# Mutations at the interface of a minibinder with Nematocida ribose-5-phosphate isomerase

The target was ribose-5-phosphate isomerase from Nematocida, an enzyme of the pentose phosphate pathway. Its site combined strands, loops and helices, offering tyrosines, charged side chains and a hydrophobic C-terminal tail to an 89-residue helical binder.

Target sequence: MREEYTTYKEIVEFYAKKINIQSSVLGIGSGRTASLLLNECINANISGKETIFTATSTETEVALASHERIAASMQGLDKIDLYFDGADYVDSSGWIIKGYGGAIFLERIAMHISELSVIVVPLSKCVHDFTNLYVPVEVVKPSLSLIKKHFDLHSCTYSIRYAGKNIYTTYLGNIILDVMYSPTLSDILNVPGIVAHGLIPPSSRTEIVIVKNPLY

Starting binder: MRSKAEEIEFIETVMREVAKGVKKRIDIHPSGQKSEEAKKKRAEALKKLDKALDKHLDKLKEGDDDPEELFNEFDDEADQIIEDYVKSI

Modelled complex:
Amino acid sequence: MREEYTTYKEIVEFYAKKINIQSSVLGIGSGRTASLLLNECINANISGKETIFTATSTETEVALASHERIAASMQGLDKIDLYFDGADYVDSSGWIIKGYGGAIFLERIAMHISELSVIVVPLSKCVHDFTNLYVPVEVVKPSLSLIKKHFDLHSCTYSIRYAGKNIYTTYLGNIILDVMYSPTLSDILNVPGIVAHGLIPPSSRTEIVIVKNPLY
Amino acid sequence: MRSKAEEIEFIETVMREVAKGVKKRIDIHPSGQKSEEAKKKRAEALKKLDKALDKHLDKLKEGDDDPEELFNEFDDEADQIIEDYVKSI
């Protein structure tokens, strides 16, 4: 059973005390949920001048800069003490789909180097299973043909992600393939040429929490 | 604390962001790109979403309803539109 909170403020206040966020490295994800969590973290009662922020997107870096904070480069960090992010879906077993916003690789790195990831979702994103949902898969350009053949061999339904008429390109210059979920997809995705994907297994270092009021 | 006008502006911003996200999910869904029938259903879903957004924004501007209740109604309708779409393709 997942812990529920009324507001993003309540979530941030709880974890800020638990981790002593004022003297920690804090990672902030991408998207609206992450932006709302960031706003609560920047509140003067939550973070201090010694709090080090790192971010998984340019949008989050710009948001930090607008509050006169500079995001530390993730390549210069040994670890993140606490990572706040949202997710696109979570299932009844604690699996997570992320990456609909396109920041898959950076989000996976942030979670990997974090001592604790707190993934915040509204109840509407809690599903029984991922039937009829899709998973973003980040693919390096040289391997595109190989990965498409691999998905065809496994009878996967997939498509290349576009931004308007142009192929969407990630921060690192990679392509996203959106692949329909199947129970064996996690095994299918374990191949060379895929740099990251959005199908994330349960972990003792990941806590999924529910926010009841997704506006505030 | 937000004034009434500030709350309305905030809720409008969030409604538009929700709509943008739902449109993106409708556009991207791999099954919606596999046939001419699926592409037609995708266009229908996008049109329904635009109509739902416009309706709720008009109500929000009139100022007669609770902005948070309007948001929750729009959010529920947007979820239903994409659920119906996904089931149809």
């Amino acid at each position: 059973m997942r812990e529920e909170y009324t507001t993003y403020k309540e979530i941030v206040e709880f974890y800020a005390k638990k981790i002593n966020i004022q003297s920690s490295v804090l990672g902030i994800g991408s998207g609206r949920t992450a932006s709302l969590l960031l706003n609560e973290c920047i509140n003067a009662n939550i973070s201090g001048k010694e709090t080090i922020f790192t971010a998984t997107s340019t949008e989050t870096e710009v948001a930090l800069a607008s509050h006169e904070r500079i995001a530390a480069s993730m390549q210069g960090l040994d670890k993140i003490d606490l990572y706040f992010d949202g997710a696109d879906y979570v299932d009844s077993s604690g699996w997570i789909i992320k990456g609909y916003g396109g920041a898959i690789f950076l989000e996976r790195i942030a979670m990997h180097i974090s001592e604790l990831s707190v993934i915040v979702v509204p109840l509407s994103k809690c599903v029984h299973d991922f039937t009829n949902l899709y998973v973003p898969v980040e693919v390096v350009k040289p391997s595109l043909s190989l990965i498409k053949k691999h998905f065809d061999l496994h009878s996967c339904t997939y498509s290349i992600r576009y931004a308007g008429k142009n192929i969407y390109t990630t921060y690192l210059g990679n392509i996203i393939l959106d692949v329909m979920y199947s129970p064996t997809l996690s095994d299918i995705l374990n191949v060379p040429g895929i740099v990251a994907h959005g199908l994330i297994p349960p972990s003792s270092r990941t806590e999924i929490v529910i926010v009841k009021n997704p506006l505030y | 604390m937000r004034s009434k006008a500030e709350e309305i502006e905030f809720i409008e911003t969030v409604m538009r962001e929700v709509a943008k996200g739902v449109k993106k999910r409708i556009d991207i869904h791999p099954s919606g790109q596999k046939s001419e029938e699926a592409k037609k259903k995708r266009a229908e879903a996008l049109k329904k979403l635009d109509k739902a957004l416009d309706k709720h924004l008009d109500k929000l501007k009139e100022g007669d309803d609770d902005p948070e209740e309007l948001f929750n109604e729009f959010d529920d309708e947007a979820d239903q539109i994409i659920e119906d779409y996904v089931k149809s393709i």

Initially, binder Phe10, Ile11, Val14, Glu68 and Phe71 gathered around target Leu215, while the far end of helix 1 lay against target Tyr100 and Tyr134. All structures and binding effects described here were computed and would need confirming by experiment. Each variant was compared with the reference, the best design up to that point.

## K24F+R25Q+S31N

Grafting K24F+R25Q+S31N onto the starting design greatly loosened its predicted grip. Binder Lys24 had hydrogen-bonded to the backbone of target Tyr100, and Arg25 to target Tyr89, whereas Ser31 was peripheral. Removing both donors may have mattered, but the variant could not be placed reliably.

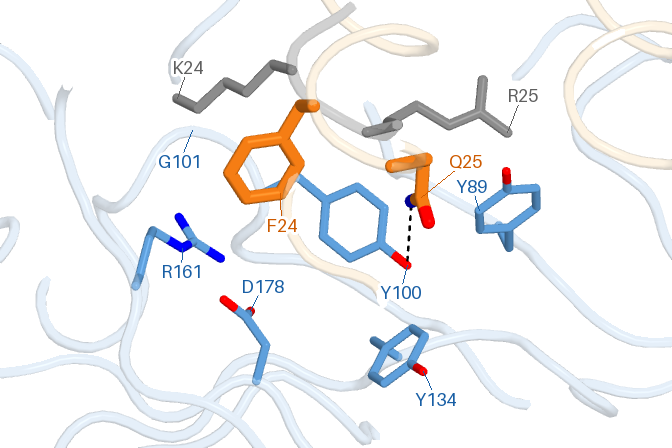
K24F and R25Q near target Tyr89 and Tyr100, with old side chains gray, new ones orange and target residues blue. The close-ups each come from a single predicted structure, whose polar contacts are dashed; some don't hold up in repeat predictions, and the text doesn't count them.

## E17Y+P30T+S31V

The modelled interaction of E17Y+P30T+S31V lost much strength against the reference. Binder Pro30 had nestled among target residues including Tyr134, Tyr158 and Met180, while Glu17 and Ser31 only grazed the surface. No dependable binding geometry emerged to explain the loss.

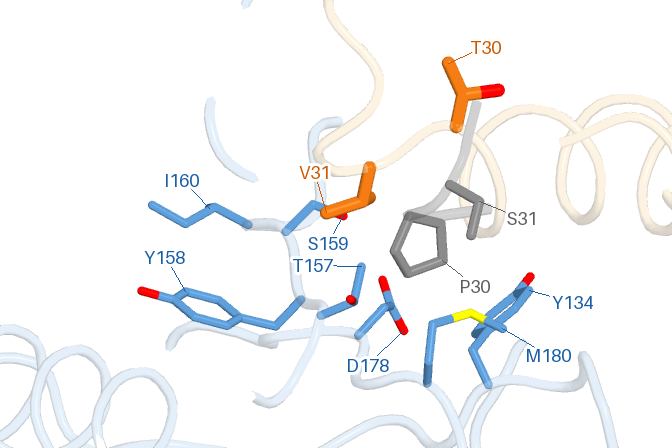
P30T and S31V, overlaid on the earlier pose, near target Tyr134, Tyr158 and Met180.

## F10L+E17D+F71I

F10L+E17D+F71I left predicted complex formation essentially unaffected and was not retained. Binder Asp17 formed a salt bridge with target Arg32, but the smaller Leu10 and Ile71 no longer packed against target Leu215. These effects may have cancelled.

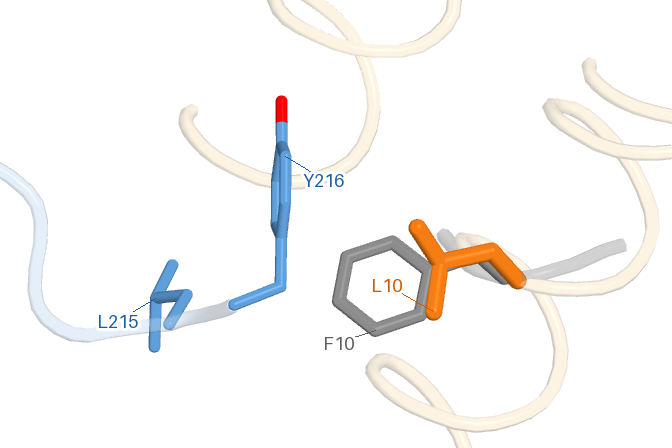
F10L beside target Leu215 and Tyr216.

## R2K+K34E+E68D

Relative to the reference, R2K+K34E+E68D made a poorer predicted binder. Binder Asp68 stayed against target Leu215 but exchanged packing on Tyr216 for a hydrogen bond. Binder positions 2 and 34 had little contact to lose, so the cause remained unclear.

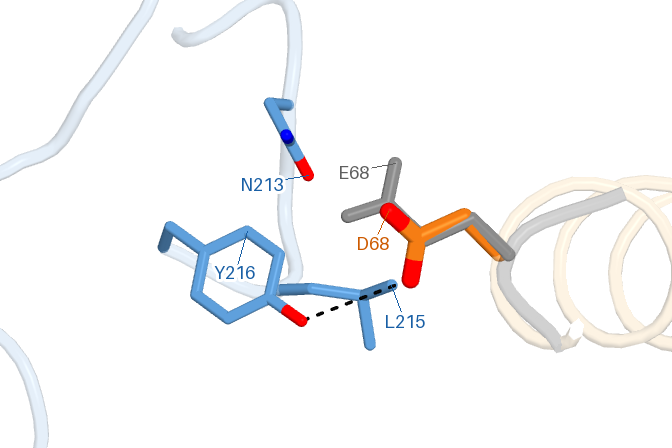
E68D near target Asn213, Leu215 and Tyr216.

## E17V+Q33M

Adding E17V+Q33M sharply weakened the computed grip. Binder Glu17 and Gln33 had only brushed target Arg32 and Ser159, respectively. Such light contacts did not explain why their hydrophobic replacements yielded no credible complex.

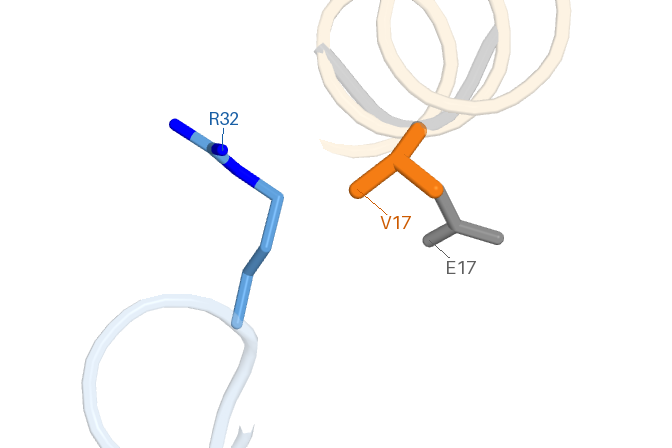
E17V, superimposed on the earlier pose, beside target Arg32.

## R2L+K24W

The predicted interaction of R2L+K24W was far weaker than that of the reference, and its geometry was uncertain. Binder Arg2 had been marginal, whereas Lys24 had bonded to the backbone of target Tyr100. As with phenylalanine earlier, a rigid ring may have fitted poorly against this loop.

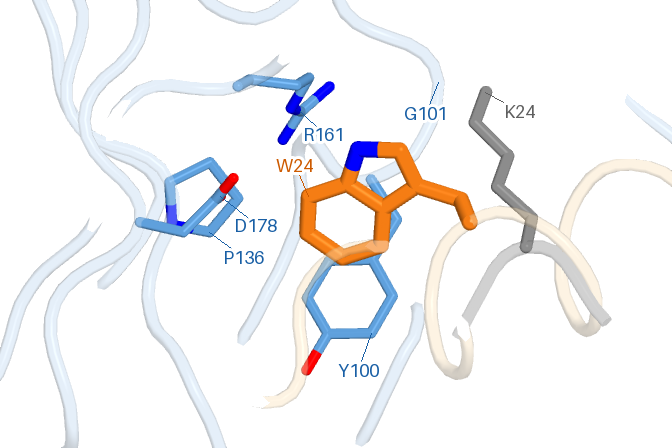
K24W near target Tyr100, Gly101 and Arg161.

## V14S+G21D

V14S+G21D was predicted to favor complex formation and became the reference. Binder Ser14 replaced valine's packing against target Arg32 and Leu215 with a hydrogen bond to Arg32. Where glycine had made no lasting contact, Asp21 formed a salt bridge with target Lys125, despite the nearby target Asp88. Polar partners for two basic residues plausibly outweighed the loss of binder Lys24's hydrogen bond.

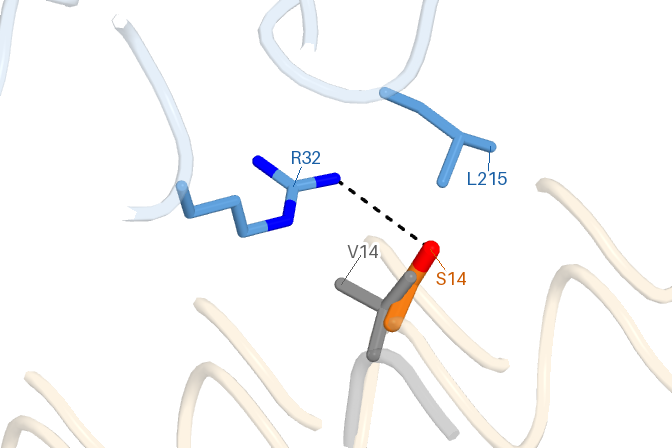
V14S beside target Arg32 and Leu215.

## D21R+F71W

Compared with the new reference, D21R+F71W gave a much poorer modelled binder. Binder Arg21 replaced the salt bridge to target Lys125 with a like-charge pairing, while Trp71 still rested on target Leu215 and also met Pro214. Repulsion seemed the likelier cause, although it was not isolated.

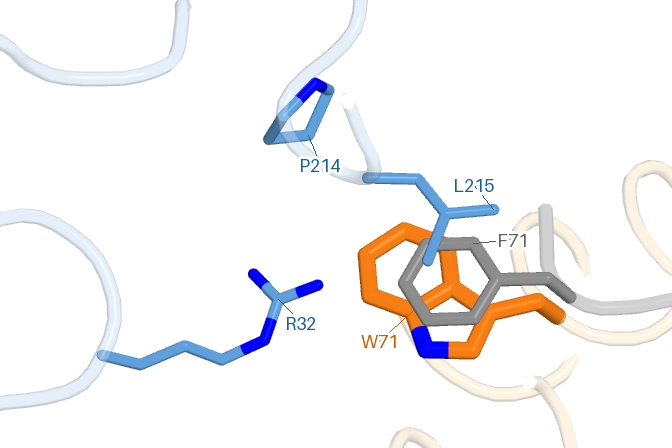
F71W near target Arg32, Pro214 and Leu215.

## K24M+Q33H+N72H

Grafting K24M+Q33H+N72H onto the reference improved its predicted grip, and all three mutations were kept. Binder Met24 lay against target Tyr100 and Gly101, which lysine by then only skimmed, suggesting that a flexible, uncharged chain suited the loop. Binder His72 gained a hydrogen bond to target Asn213, while His33 remained peripheral.

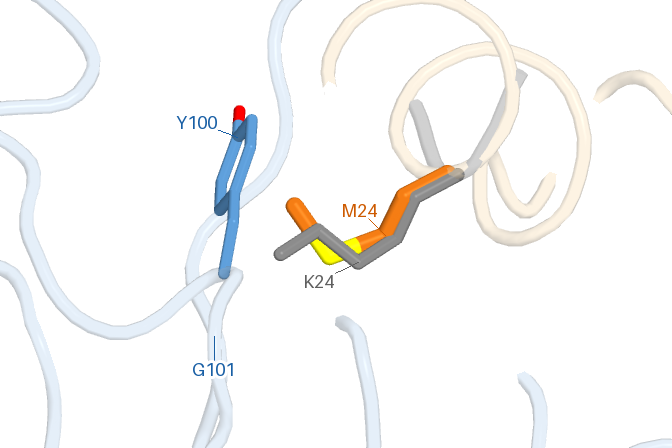
K24M beside target Tyr100 and Gly101.

## M24R+E68Q+H72I

The computed interaction of M24R+E68Q+H72I lost strength against the reference. Binder Arg24 preserved the loop packing and bonded to the backbone of target Tyr100. However, Gln68 and Ile72 both gave up hydrogen bonds to target Asn213, and binder Ser14 and Asp79 lost their bonds too, perhaps outweighing that gain.

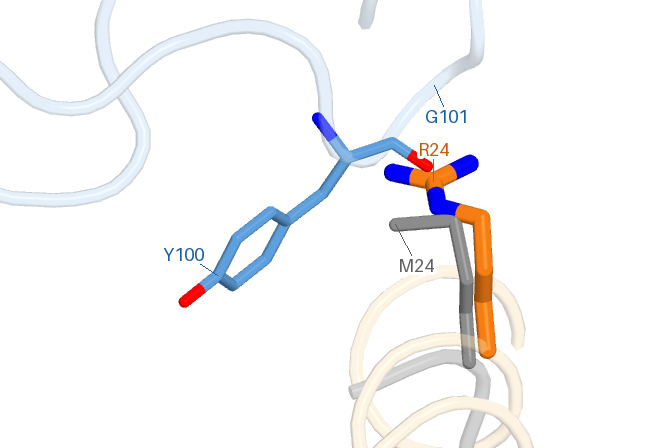
M24R beside target Tyr100 and Gly101.

## I28Q+H72W+D75F

I28Q+H72W+D75F strongly disfavored predicted complex formation, leaving no trustworthy bound structure. Binder Ile28 had leaned on target Tyr134 and Arg161, His72 had bonded to target Asn213, and Asp75 had grazed target Pro214. Disturbing both ends of the interface may have been too disruptive.

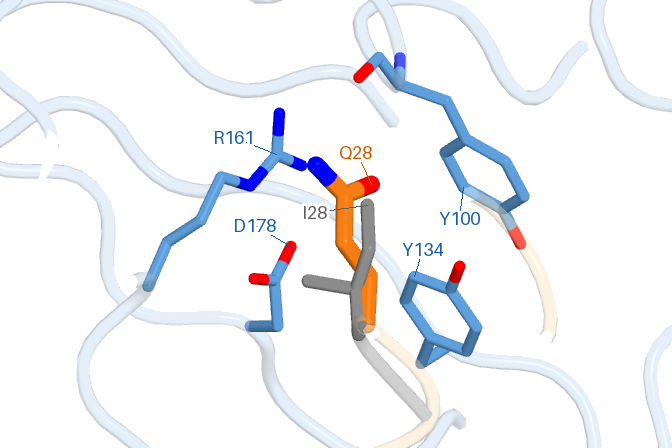
I28Q, overlaid on the earlier pose, near target Tyr100, Tyr134 and Arg161.

## F10L+S14R+D21G

Relative to the reference, F10L+S14R+D21G made a far poorer predicted binder. Binder Arg14 reached target Leu36 and the backbone of the tail, but serine's bond to target Arg32 disappeared. Gly21 removed the salt bridge to target Lys125, and Leu10 left target Leu215. The new contacts apparently could not compensate.

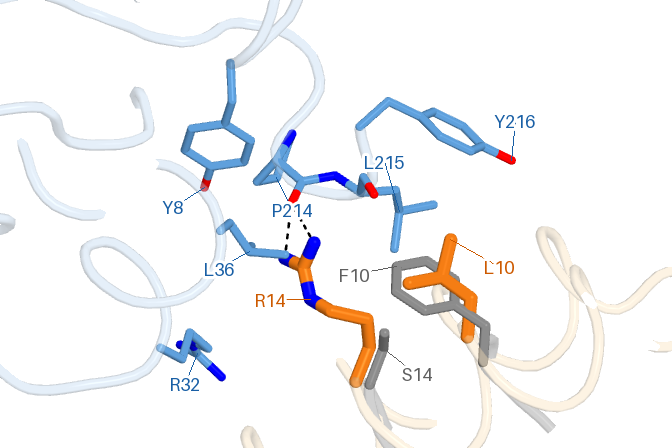
S14R and F10L near target Arg32, Leu36, Leu215 and Tyr216.

## R2L+F71M+H72L

Introducing R2L+F71M+H72L greatly loosened the modelled grip. Binder Met71 held target Leu215 but released Pro214, and Leu72 could not reproduce histidine's bond to target Asn213. Since position 2 remained marginal, poorer engagement of the tail was a plausible cause.

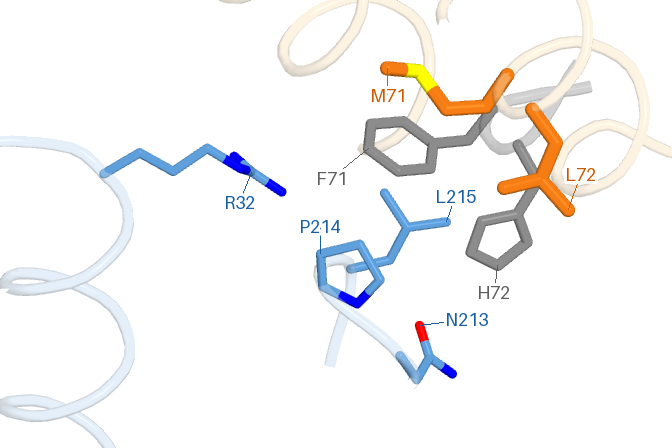
F71M and H72L near target Asn213, Pro214 and Leu215.

## S14L+F71L

The predicted interaction of S14L+F71L fell far below the strength of the reference. Binder Leu14 could not hydrogen-bond to target Arg32, and Leu71 lost target Pro214. Binder Phe10 and Ile11 also came away from target Leu215 and the Asp21 salt bridge broke, suggesting a wider displacement.

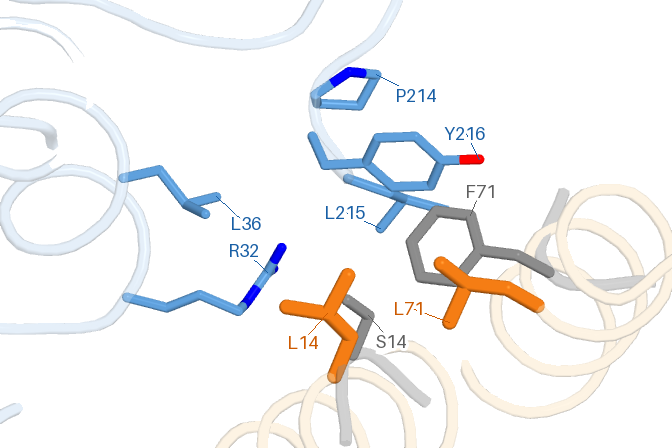
F71L and S14L near target Arg32, Pro214 and Leu215.

## I11V+H29N+I89F

I11V+H29N+I89F was computed to favor complex formation and was carried forward. Binder His29 had bonded to the backbone of target Asn132; Asn29 instead bonded to target Tyr100 and the Tyr134 backbone, fitting against both and Leu133. Binder Val11 kept its contact with target Leu215, and Phe89 scarcely reached the target. The compact amide offered the most visible explanation, but was never tested alone.

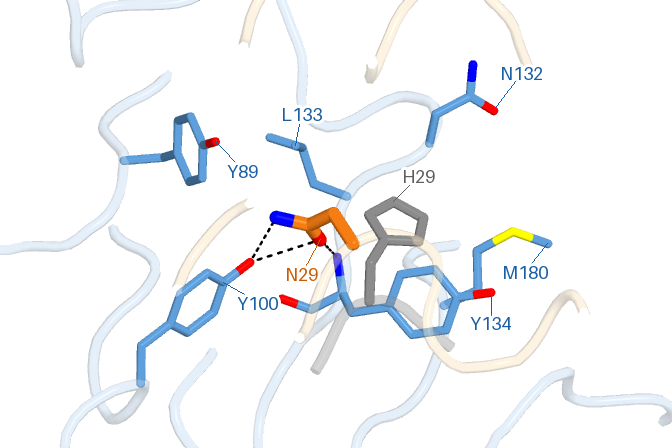
H29N among target Tyr100, Asn132, Leu133 and Tyr134.

## P30A+D64K+D79E

Against that reference, P30A+D64K+D79E made a better predicted binder and was adopted. Binder Ala30 gave up proline's packing against target Tyr134, which binder Ser31 took over. Glu79 stayed against target Ser124 without aspartate's hydrogen bond, and binder position 64 remained out of contact. These changes did not explain the improvement.

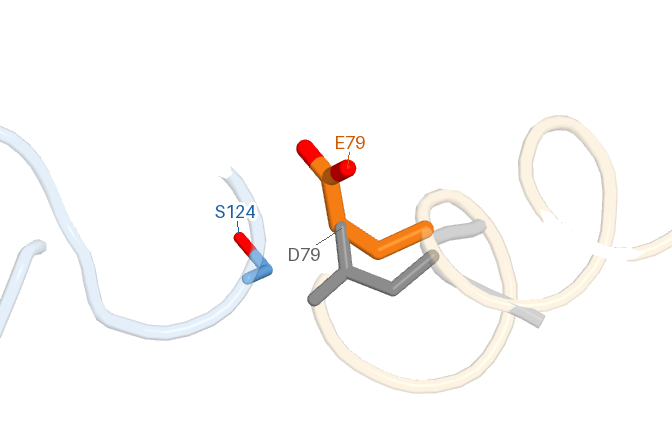
D79E beside target Ser124.

## E7Q+F10Q+F89Y

Grafting E7Q+F10Q+F89Y onto the reference left its predicted grip about unchanged, so the reference stood. Binder Gln10 kept target Tyr216 but lost Leu215, while binder positions 7 and 89 remained at the fringe. A ring at position 10 therefore appeared dispensable.

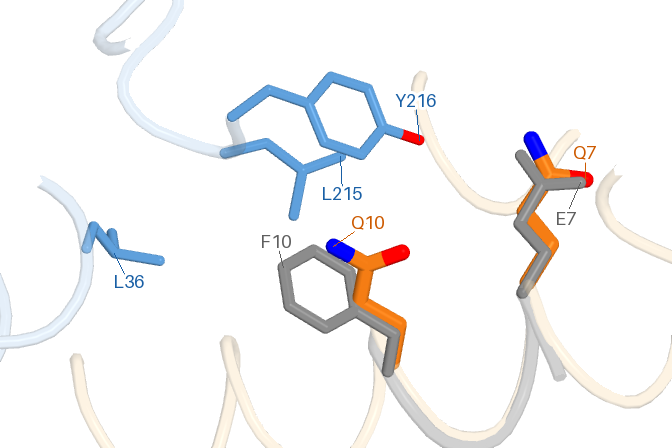
F10Q and E7Q near target Leu36, Leu215 and Tyr216.

## R25Y+K34R+E79I

The modelled interaction of R25Y+K34R+E79I lost strength against the reference. Binder Tyr25 hydrogen-bonded to target Asp88 and Lys125 instead of Tyr89, possibly displacing binder Asp21, whose salt bridge vanished. Arg34 lost lysine's bond to target Ser159, and binder Asn29 its bond to target Tyr100, while Ile79 still met target Ser124.

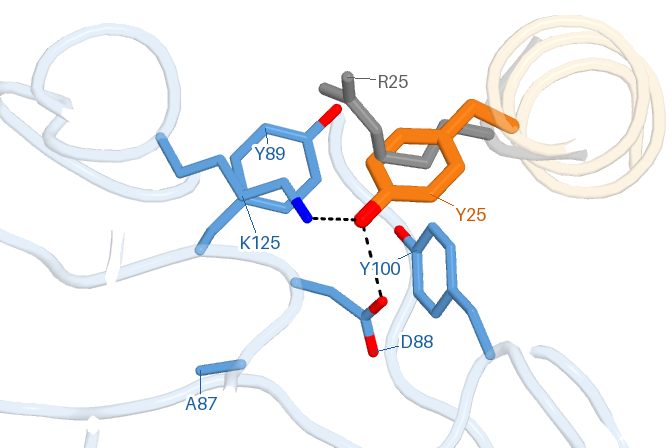
R25Y among target Asp88, Tyr89, Tyr100 and Lys125.

## The resulting design and the target's preferences

The best design combined I11V+V14S+G21D+K24M+H29N+P30A+Q33H+D64K+N72H+D79E+I89F. It was predicted to bind far better than the starting design, through a confidently modelled interface.

Final binder: MRSKAEEIEFVETSMREVAKDVKMRIDINASGHKSEEAKKKRAEALKKLDKALDKHLDKLKEGKDDPEELFHEFDDEAEQIIEDYVKSF

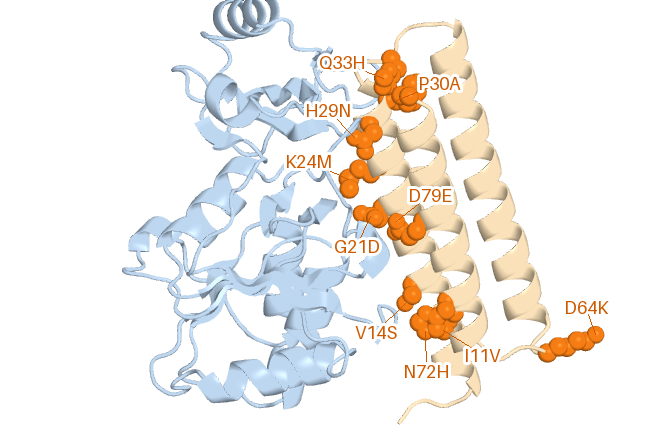
The final complex, with the target pale blue, the binder pale orange and mutated side chains as orange spheres.

Because mutations always came in groups, preferences at single positions remained inferences. Along binder helix 1, the predictions favored a small hydrogen-bonding residue at 14 for target Arg32 and a carboxylate at 21 for target Lys125. Around target Tyr89, Tyr100 and Tyr134, they favored a flexible, uncharged chain at 24, arginine at 25, an aliphatic residue at 28 and a compact amide at 29. The target's tail was best served by hydrophobic packing from binder Val11 and Phe71, with Glu68 and His72 hydrogen-bonding to target Asn213; position 10 was more tolerant.

The predictions argued against aromatic rings at binder position 24, large residues at 14, removal or reversal of the charge at 21, replacement of Arg25, and hydrophobic substitutes for His72.